# Fitting a minibinder to an XRE family regulator

The surface this binder covers is mostly helical, with exposed leucines and phenylalanines bordered by polar and charged side chains. It belongs to the target, an XRE family transcriptional regulator from Eubacteriales, and the binder is a three-helix protein of 71 residues.

Target sequence: MALQKNLADSMAAIRTERKKSLSEFAEELSISRSSLQDILKGKSNPTLSTVELIAKQLEVDPLMLLSCSKSEMHATVYLAHLLDWFQQLSIEQQQEFAAAVDTLFAILIGHKKEGKL

Starting binder: SEAERRARRRRLVDRVLIGLLALNVALSAADGGGDDDEADREEERAVRLLRRRSPSAVPIFRRRVREFRSQ

Structure prediction before any mutation:
């Protein structure tokens, strides 16, 4: 059951990232602790409406909850924080950061072309 | 003008987003010892994110990924 597993893994990753206990997380989601545990075990089959409500409370895309592995959800949360920080930079700093990212990608392409990857 | 500044900032956000997502796909492909399934999953996840935030970035992102994977 890939969707149930992905939902469980995604919610576990978010709880870990936000450093919440099971009880705190359940309270924020307005669900019982036992319902949360069932979801985290990958055994729950919640309605699409329930998934949308959970996603709304977590402020994440419901499609991401259903499609991401645990590590993918960690990376997605970090990317969202990075972009929020990026938008606070001056235009000059944004240009420098964008150029740096382009340079990193060019290095990877060059390394692969040399057969070293 | 303010409209021009907002457009420039939006283009910079898109450029960085495309770059970071392409780097992630490239690293997934390299880290897995050529595991195309993992890289394919990461590419499709990035496309779903891009469609919601900046649909015009999707073809640019795919071109960047093809550039890396074709080497």
């Amino acid at each position: 059951m890939a969707l149930q597993k992905n939902l469980a893994d995604s919610m576990a990753a978010i709880r870990t990232e936000r450093k919440k206990s099971l009880s705190e997380f359940a309270e924020e989601l307005s669900i019982s602790r036992s319902s949360l545990q069932d979801i985290l075990k990958g055994k729950s089959n919640p309605t699409l409406s329930t998934v949308e409500l959970i996603a709304k409370q977590l402020e994440v895309d419901p499609l991401m909850l259903l499609s991401c592995s645990k590590s993918e959800m960690h990376a997605t949360v970090y990317l969202a924080h990075l972009l929020d920080w990026f938008q606070q930079l001056s235009i000059e700093q944004q240009q420098e950061f964008a150029a740096a990212v382009d340079t990193l990608f060019a290095i990877l392409i060059g390394h692969k072309k040399e057969g070293k990857l | 003008s303010e409209a021009e500044r907002r457009a420039r900032r939006r283009r910079l956000v898109d450029r960085v987003l495309i770059g970071l997502l392409a780097l992630n796909v490239a690293l997934s492909a390299a880290d897995g010892g050529g595991d195309d399934d993992e890289a394919d999953r990461e590419e499709e996840r990035a496309v779903r994110l891009l469609r919601r935030r900046s649909p015009s970035a999707v073809p640019i992102f795919r071109r960047r990924v093809r550039e890396f994977r074709s080497q």

All structures and binding outcomes here are computed, with none measured in a laboratory. Each candidate makes swaps in the binder and is compared with the parent sequence, the best design so far.

## Helices 1 and 2

Claim: the Val13Arg, Ala30Leu, Asp37Glu, Arg45Ser candidate is a better predicted binder than the starting design. Agree or disagree?

Result: Agree; it is predicted to bind better and becomes the parent sequence. On helix 2, Arg45 lies against target Met64 and Glu72, whereas Ser45 hydrogen-bonds to Glu72. That glutamate also gains a salt bridge with binder Arg48 and escapes the like charge of binder Glu42. Better charge pairing may contribute, though no swap is tested alone.

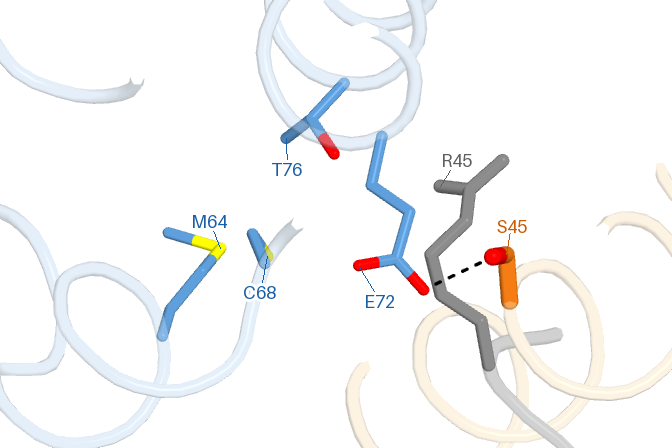
Arg45Ser, with the old side chain gray, the new one orange, and target Met64, Cys68, Glu72 and Thr76 blue. The close-ups each come from a single predicted structure, whose polar contacts are dashed; the text follows the consensus of the predictions, so the two can differ.

Is the Arg9Val, Leu12Lys, Val16Phe, Leu23Ile candidate worth pursuing for binding?

Result: No, predicted binding is far worse. On helix 1, Val9 loses the arginine's hydrogen bonds to target Gln94 and the Leu89 backbone, while Lys12 gives up the leucine's contact with target Phe86. The larger Phe16 reaches target Leu83 and Val101, apparently without compensating.

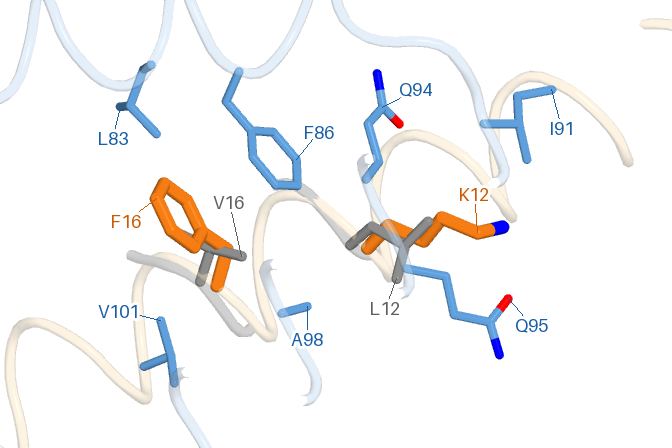
Val16Phe and Leu12Lys among target Leu83, Phe86, Ile91, Gln95 and Val101.

Would Leu12Phe, Gly19Lys, Leu23Lys and Leu30Met tighten or loosen the grip?

Result: Loosen it greatly, by prediction, and no reliable pose emerges. In the parent sequence, Gly19 grazes target Val101, and Leu23 rests on target Leu104, Phe105 and Leu108. Lysines here would probably bury charge against a nonpolar surface.

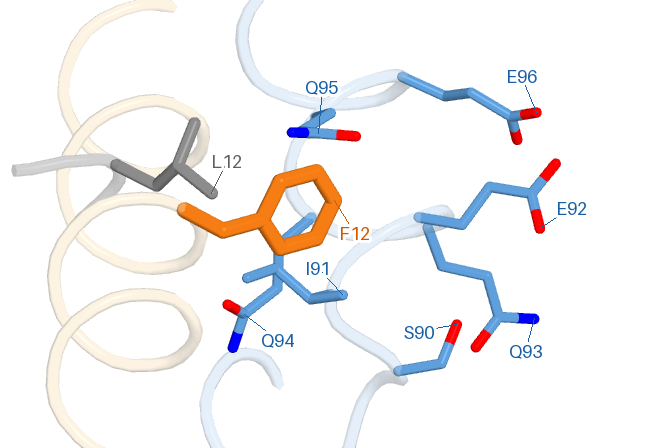
Leu12Phe, overlaid on the parent's pose, near target Ile91, Gln94 and Gln95.

What is the binding outcome of Arg9Lys, Leu27Lys, Glu42Asp and Ser45Asp?

Result: A large predicted reduction. Binder Lys9 keeps the positive charge but loses arginine's hydrogen bonds, and Lys27 abandons target Leu108. Binder Asp45 replaces a hydrogen bond to target Glu72 with a nearby like charge. Each could be costly.

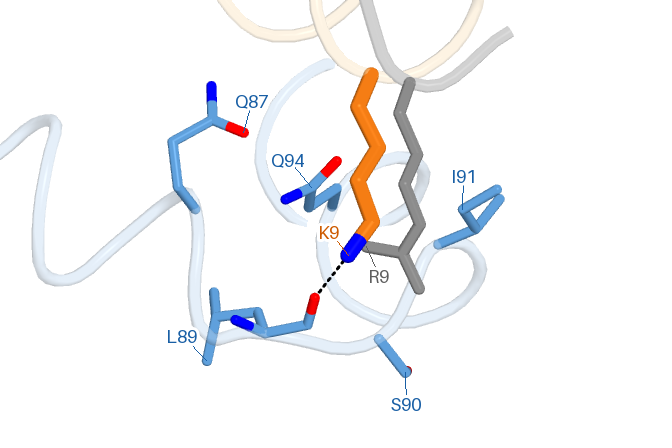
Arg9Lys beside target Leu89, Ile91 and Gln94.

## The nonpolar patch around target Phe105 and its flanks

Claim: the Ala3Glu, Leu23Ile, Leu49Val, Ile60Ser candidate is predicted to outbind the parent sequence. Agree or disagree?

Result: Agree; modelled binding improves, and these swaps carry forward. Ile23 meets the same target residues as leucine, Val49 only skims the surface, and positions 3 and 60 make no lasting contact. Elsewhere, binder Leu30 reaches target His111, binder Arg53 reaches target Ala80, and binder Gln71 gains a backbone hydrogen bond to target Lys116. The benefit may be indirect, through a change in seating.

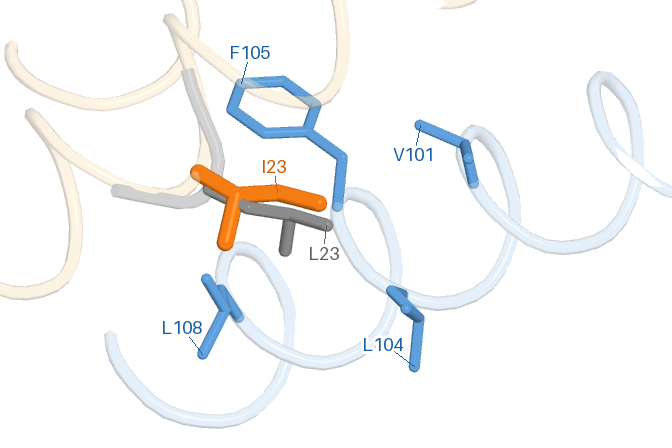
Leu23Ile beside target Val101, Leu104, Phe105 and Leu108.

Is the Arg15Ile, Gly19Met, Glu67Phe, Phe68Met candidate worth pursuing?

Result: No, it is expected to bind far worse, and its placement is uncertain. Isoleucine cannot reproduce the salt bridge from binder Arg15 to target Asp102. On helix 3, Met68 lacks the ring that covers target Phe105, Leu108 and Ile109. Either loss could matter, as could crowding at binder position 19.

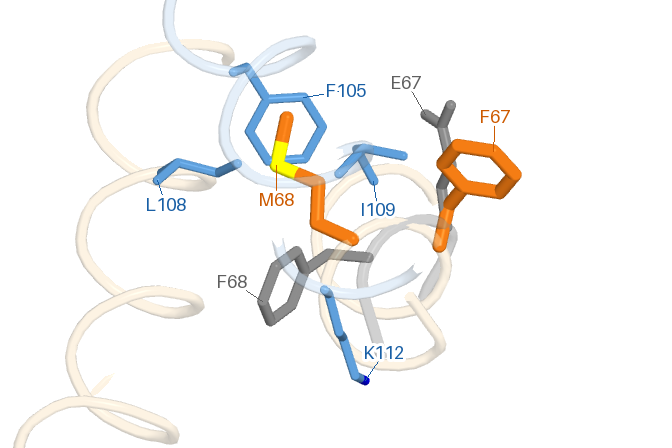
Phe68Met and Glu67Phe, overlaid on the parent's pose, near target Phe105, Leu108, Ile109 and Lys112.

Would Arg9His, Leu12Phe, Phe68Tyr and Ser70Leu tighten or loosen the grip?

Result: Loosen it, according to the prediction. Binder Phe12 and Tyr68 keep their predecessors' partners, and Leu70 stays marginal. His9 still hydrogen-bonds to target Gln94 but misses the target's Leu89 backbone, suggesting that arginine's reach is useful.

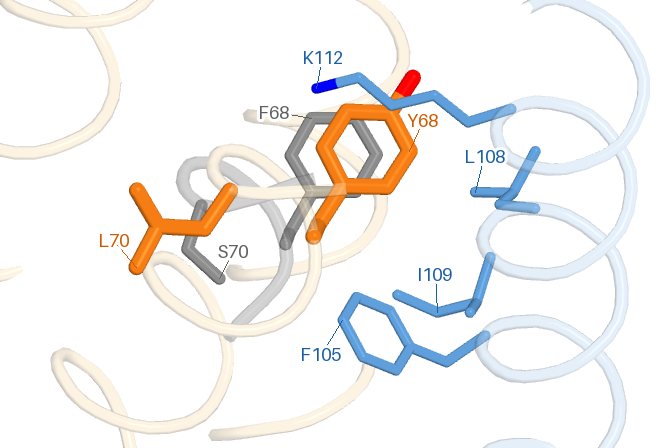
Phe68Tyr and Ser70Leu with target Phe105, Leu108, Ile109 and Lys112.

## Contacts across the three helices

What is the binding outcome of Val49Leu, Arg53Tyr, Phe68His and Ser70Asn?

Result: A predicted reduction. On helix 2, Leu49 settles against target Thr76, and Tyr53 adds packing with target Thr76 and Leu79. However, the smaller, more polar His68 loses target Leu108 and the backbone hydrogen bond to target Lys112. Losses on helix 3 may outweigh those gains.

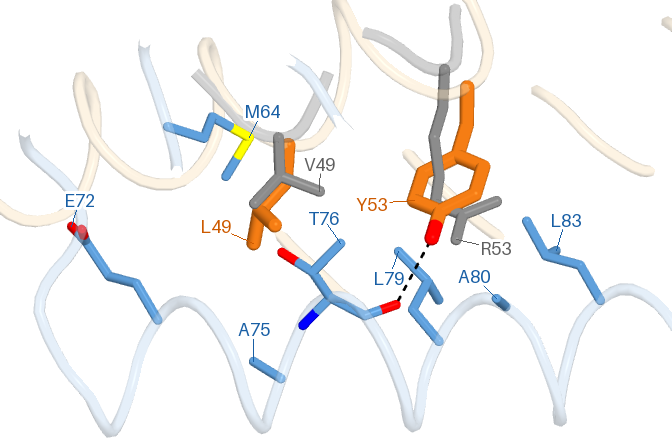
Arg53Tyr and Val49Leu with target Thr76, Leu79, Ala80 and Leu83.

Claim: Arg15Ile, Ile23Phe, Ser45Arg and Arg64Phe improve predicted binding. Agree or disagree?

Result: Disagree; computed binding is far worse, with no dependable pose. Binder Arg15 and Arg64 both pair with target Asp102 in the parent sequence, so nonpolar replacements may strand its charge. Binder Phe23 may also be too bulky for the isoleucine's niche.

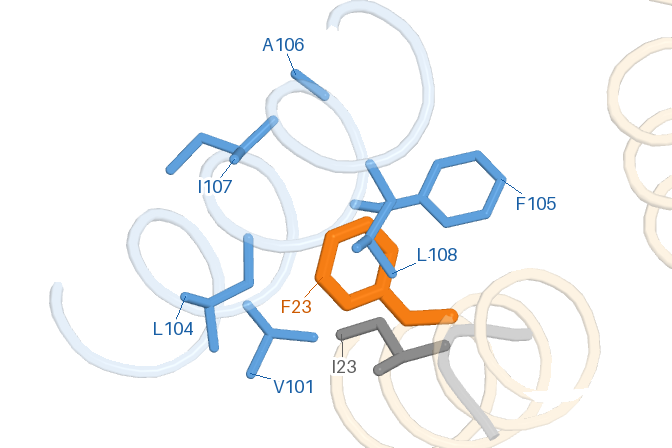
Ile23Phe, overlaid on the parent's pose, near target Val101, Leu104, Phe105 and Leu108.

Is the Arg15Tyr, Ala22Met, Leu27Ile, Arg52Met candidate worth pursuing?

Result: No, predicted binding falls sharply. Tyr15 offers target Asp102 a hydrogen bond in place of a salt bridge, and binder Arg64 loses its bridge too. Met52 finds target Val60, Met73 and Thr76 but forfeits arginine's pairing with target Asp61. The added packing seems a poor exchange for these charge pairs.

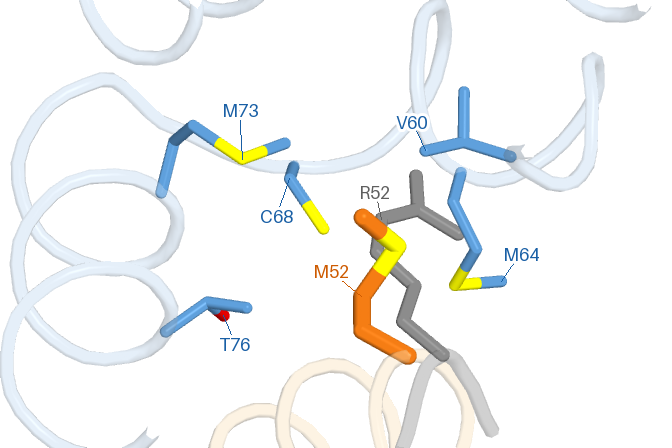
Arg52Met, with the old binder overlaid on the new pose, near target Val60, Met64, Met73 and Thr76.

Would Arg8Tyr, Leu27Phe, Val49Tyr and Arg69Ala tighten or loosen the grip?

Result: Likely neither; predicted binding is about equal, so the parent sequence stays. Tyr8 preserves contact with target Ile91 and Gln95, and Phe27 with target Leu108. Ala69 keeps the hydrogen bond to target Lys112, which needs only the binder's backbone. Tyr49 adds packing against target Thr76 and Leu79, while some contacts elsewhere lapse.

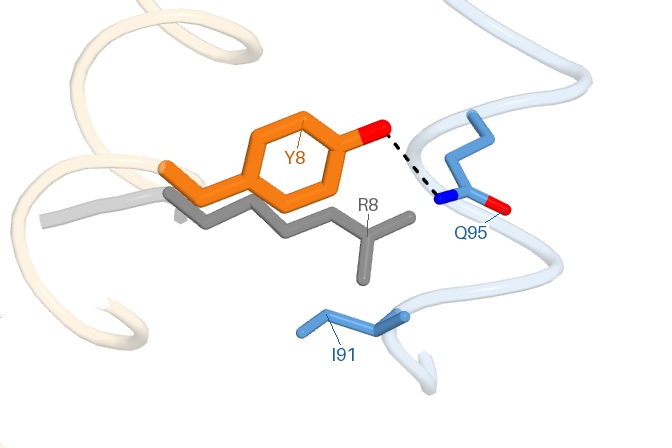
Arg8Tyr beside target Ile91 and Gln95.

What is the binding outcome of Arg13Pro, Arg15Ile, Leu20His and Arg64Phe?

Result: A large computed reduction, without a trustworthy pose. Proline may distort helix 1 where it meets target Phe86, and histidine puts a polar ring where leucine touches target Val101. Target Asp102 again loses its arginine partners.

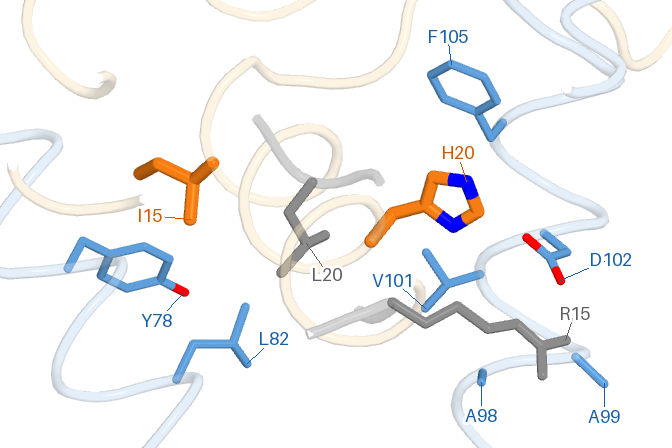
Leu20His and Arg15Ile with target Leu82, Ala98, Val101 and Asp102.

Claim: the Leu50Ala, Arg53Val candidate is a better predicted binder than the parent sequence. Agree or disagree?

Result: Agree; it is expected to bind better and becomes the parent sequence. Position 50 has no stable target contact either way. Val53 rests on target Thr76, giving up arginine's hydrogen bond there and its contact with target Ala80 and Leu83. Binder Val16 and Leu17 now reach that leucine, so the smaller side chains may let helix 1 settle in. The gain comes despite binder Arg64 losing its salt bridge.

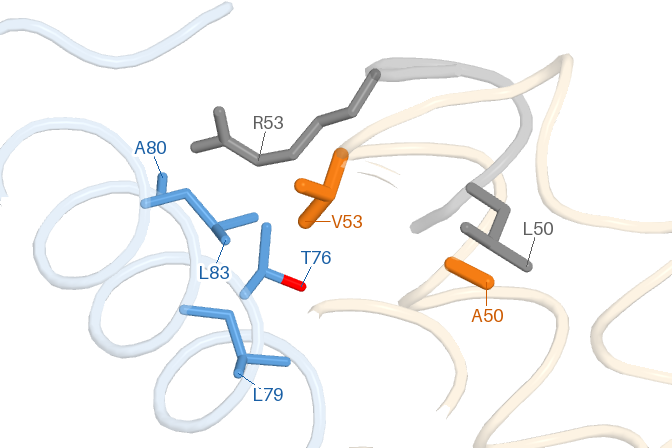
Arg53Val and Leu50Ala with target Thr76, Leu79, Ala80 and Leu83.

## The outer surface and binding face

Is the Gly32Thr, Ser56Arg candidate worth pursuing?

Result: Not for binding, which is predicted to be essentially unchanged. Binder positions 32, in a loop, and 56, on helix 3, have no persistent target contact before or after. Neither swap is kept.

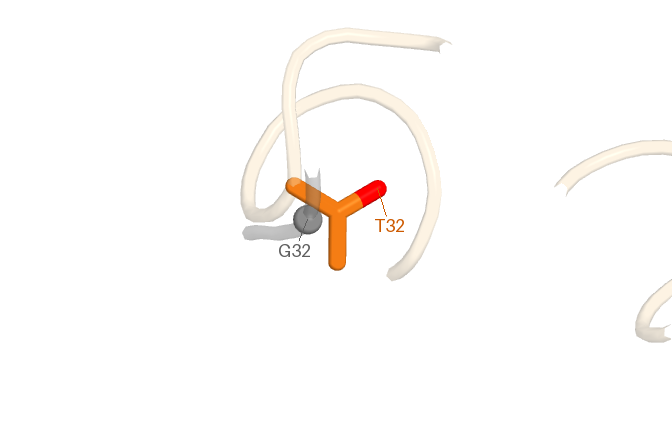
Gly32Thr, with no target residue near enough to draw.

Would Glu4Arg and Gly32Thr tighten or loosen the grip?

Result: Probably neither, by prediction, and the parent sequence stands. Even a charge reversal on helix 1 appears tolerated, plausibly because position 4, like 32, does not engage the target.

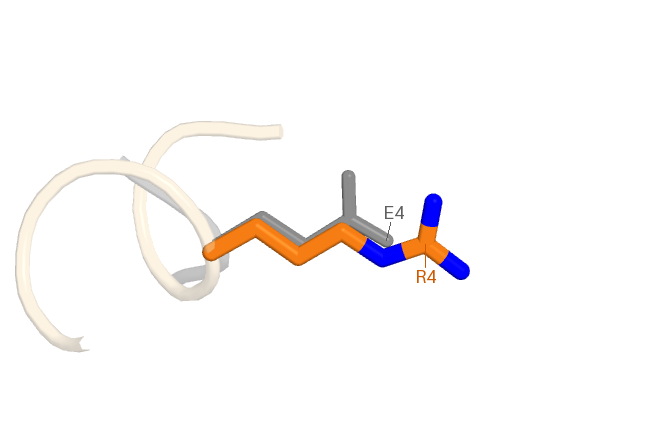
Glu4Arg, with no target residue within drawing distance.

What is the binding outcome of Arg8Glu, Leu20Asn, Ile23Val and Leu27Lys?

Result: A predicted reduction. Polar Asn20 touches target Leu79 in place of Leu82 and Val101. Binder Glu8, Val23 and Lys27 keep their partners, but valine offers less surface and lysine brings charge beside target Leu108. A less hydrophobic helix 1 is a plausible cause.

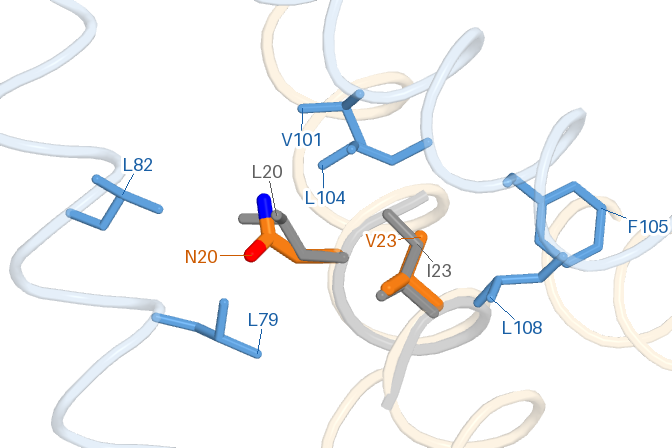
Ile23Val and Leu20Asn with target Leu79, Leu82, Val101, Leu104, Phe105 and Leu108.

## The whole interface

The best design is the Leu50Ala, Arg53Val candidate, which inherits Ala3Glu, Val13Arg, Leu23Ile, Ala30Leu, Asp37Glu, Arg45Ser, Leu49Val and Ile60Ser. Its interface is confidently modelled, and its predicted binding is far better than the starting design's.

Final binder: SEEERRARRRRLRDRVLIGLLAINVALSALDGGGDDEEADREEESAVRVARRVSPSAVPSFRRRVREFRSQ

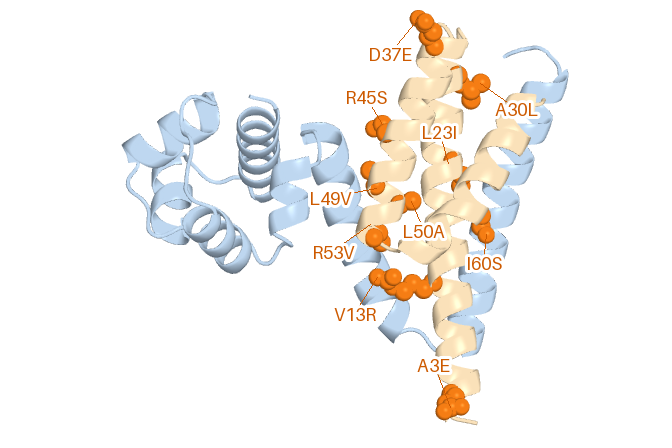
The final complex, with the target pale blue, the binder pale orange, and side chains changed from the start as orange spheres.

Because swaps come in groups, preferences at single positions remain inferences. The predictions favor a nonpolar stripe on binder helix 1: Leu12 and Val16 against target Phe86, Leu20 against target Val101, Ile23 against target Phe105, and leucine or phenylalanine at 27 against target Leu108. Binder Phe68 extends this cover from helix 3.

At the edges, they favor binder Arg9 for hydrogen bonds to target Leu89 and Gln94, binder Arg15 for target Asp102, and binder Ser45 and Arg48 for target Glu72, with small side chains at binder positions 50 and 53. They disfavor charged or polar residues in the stripe, bulk at Gly19, proline within helix 1, an acid facing target Glu72, and replacing binder Arg9, Arg15 or Phe68.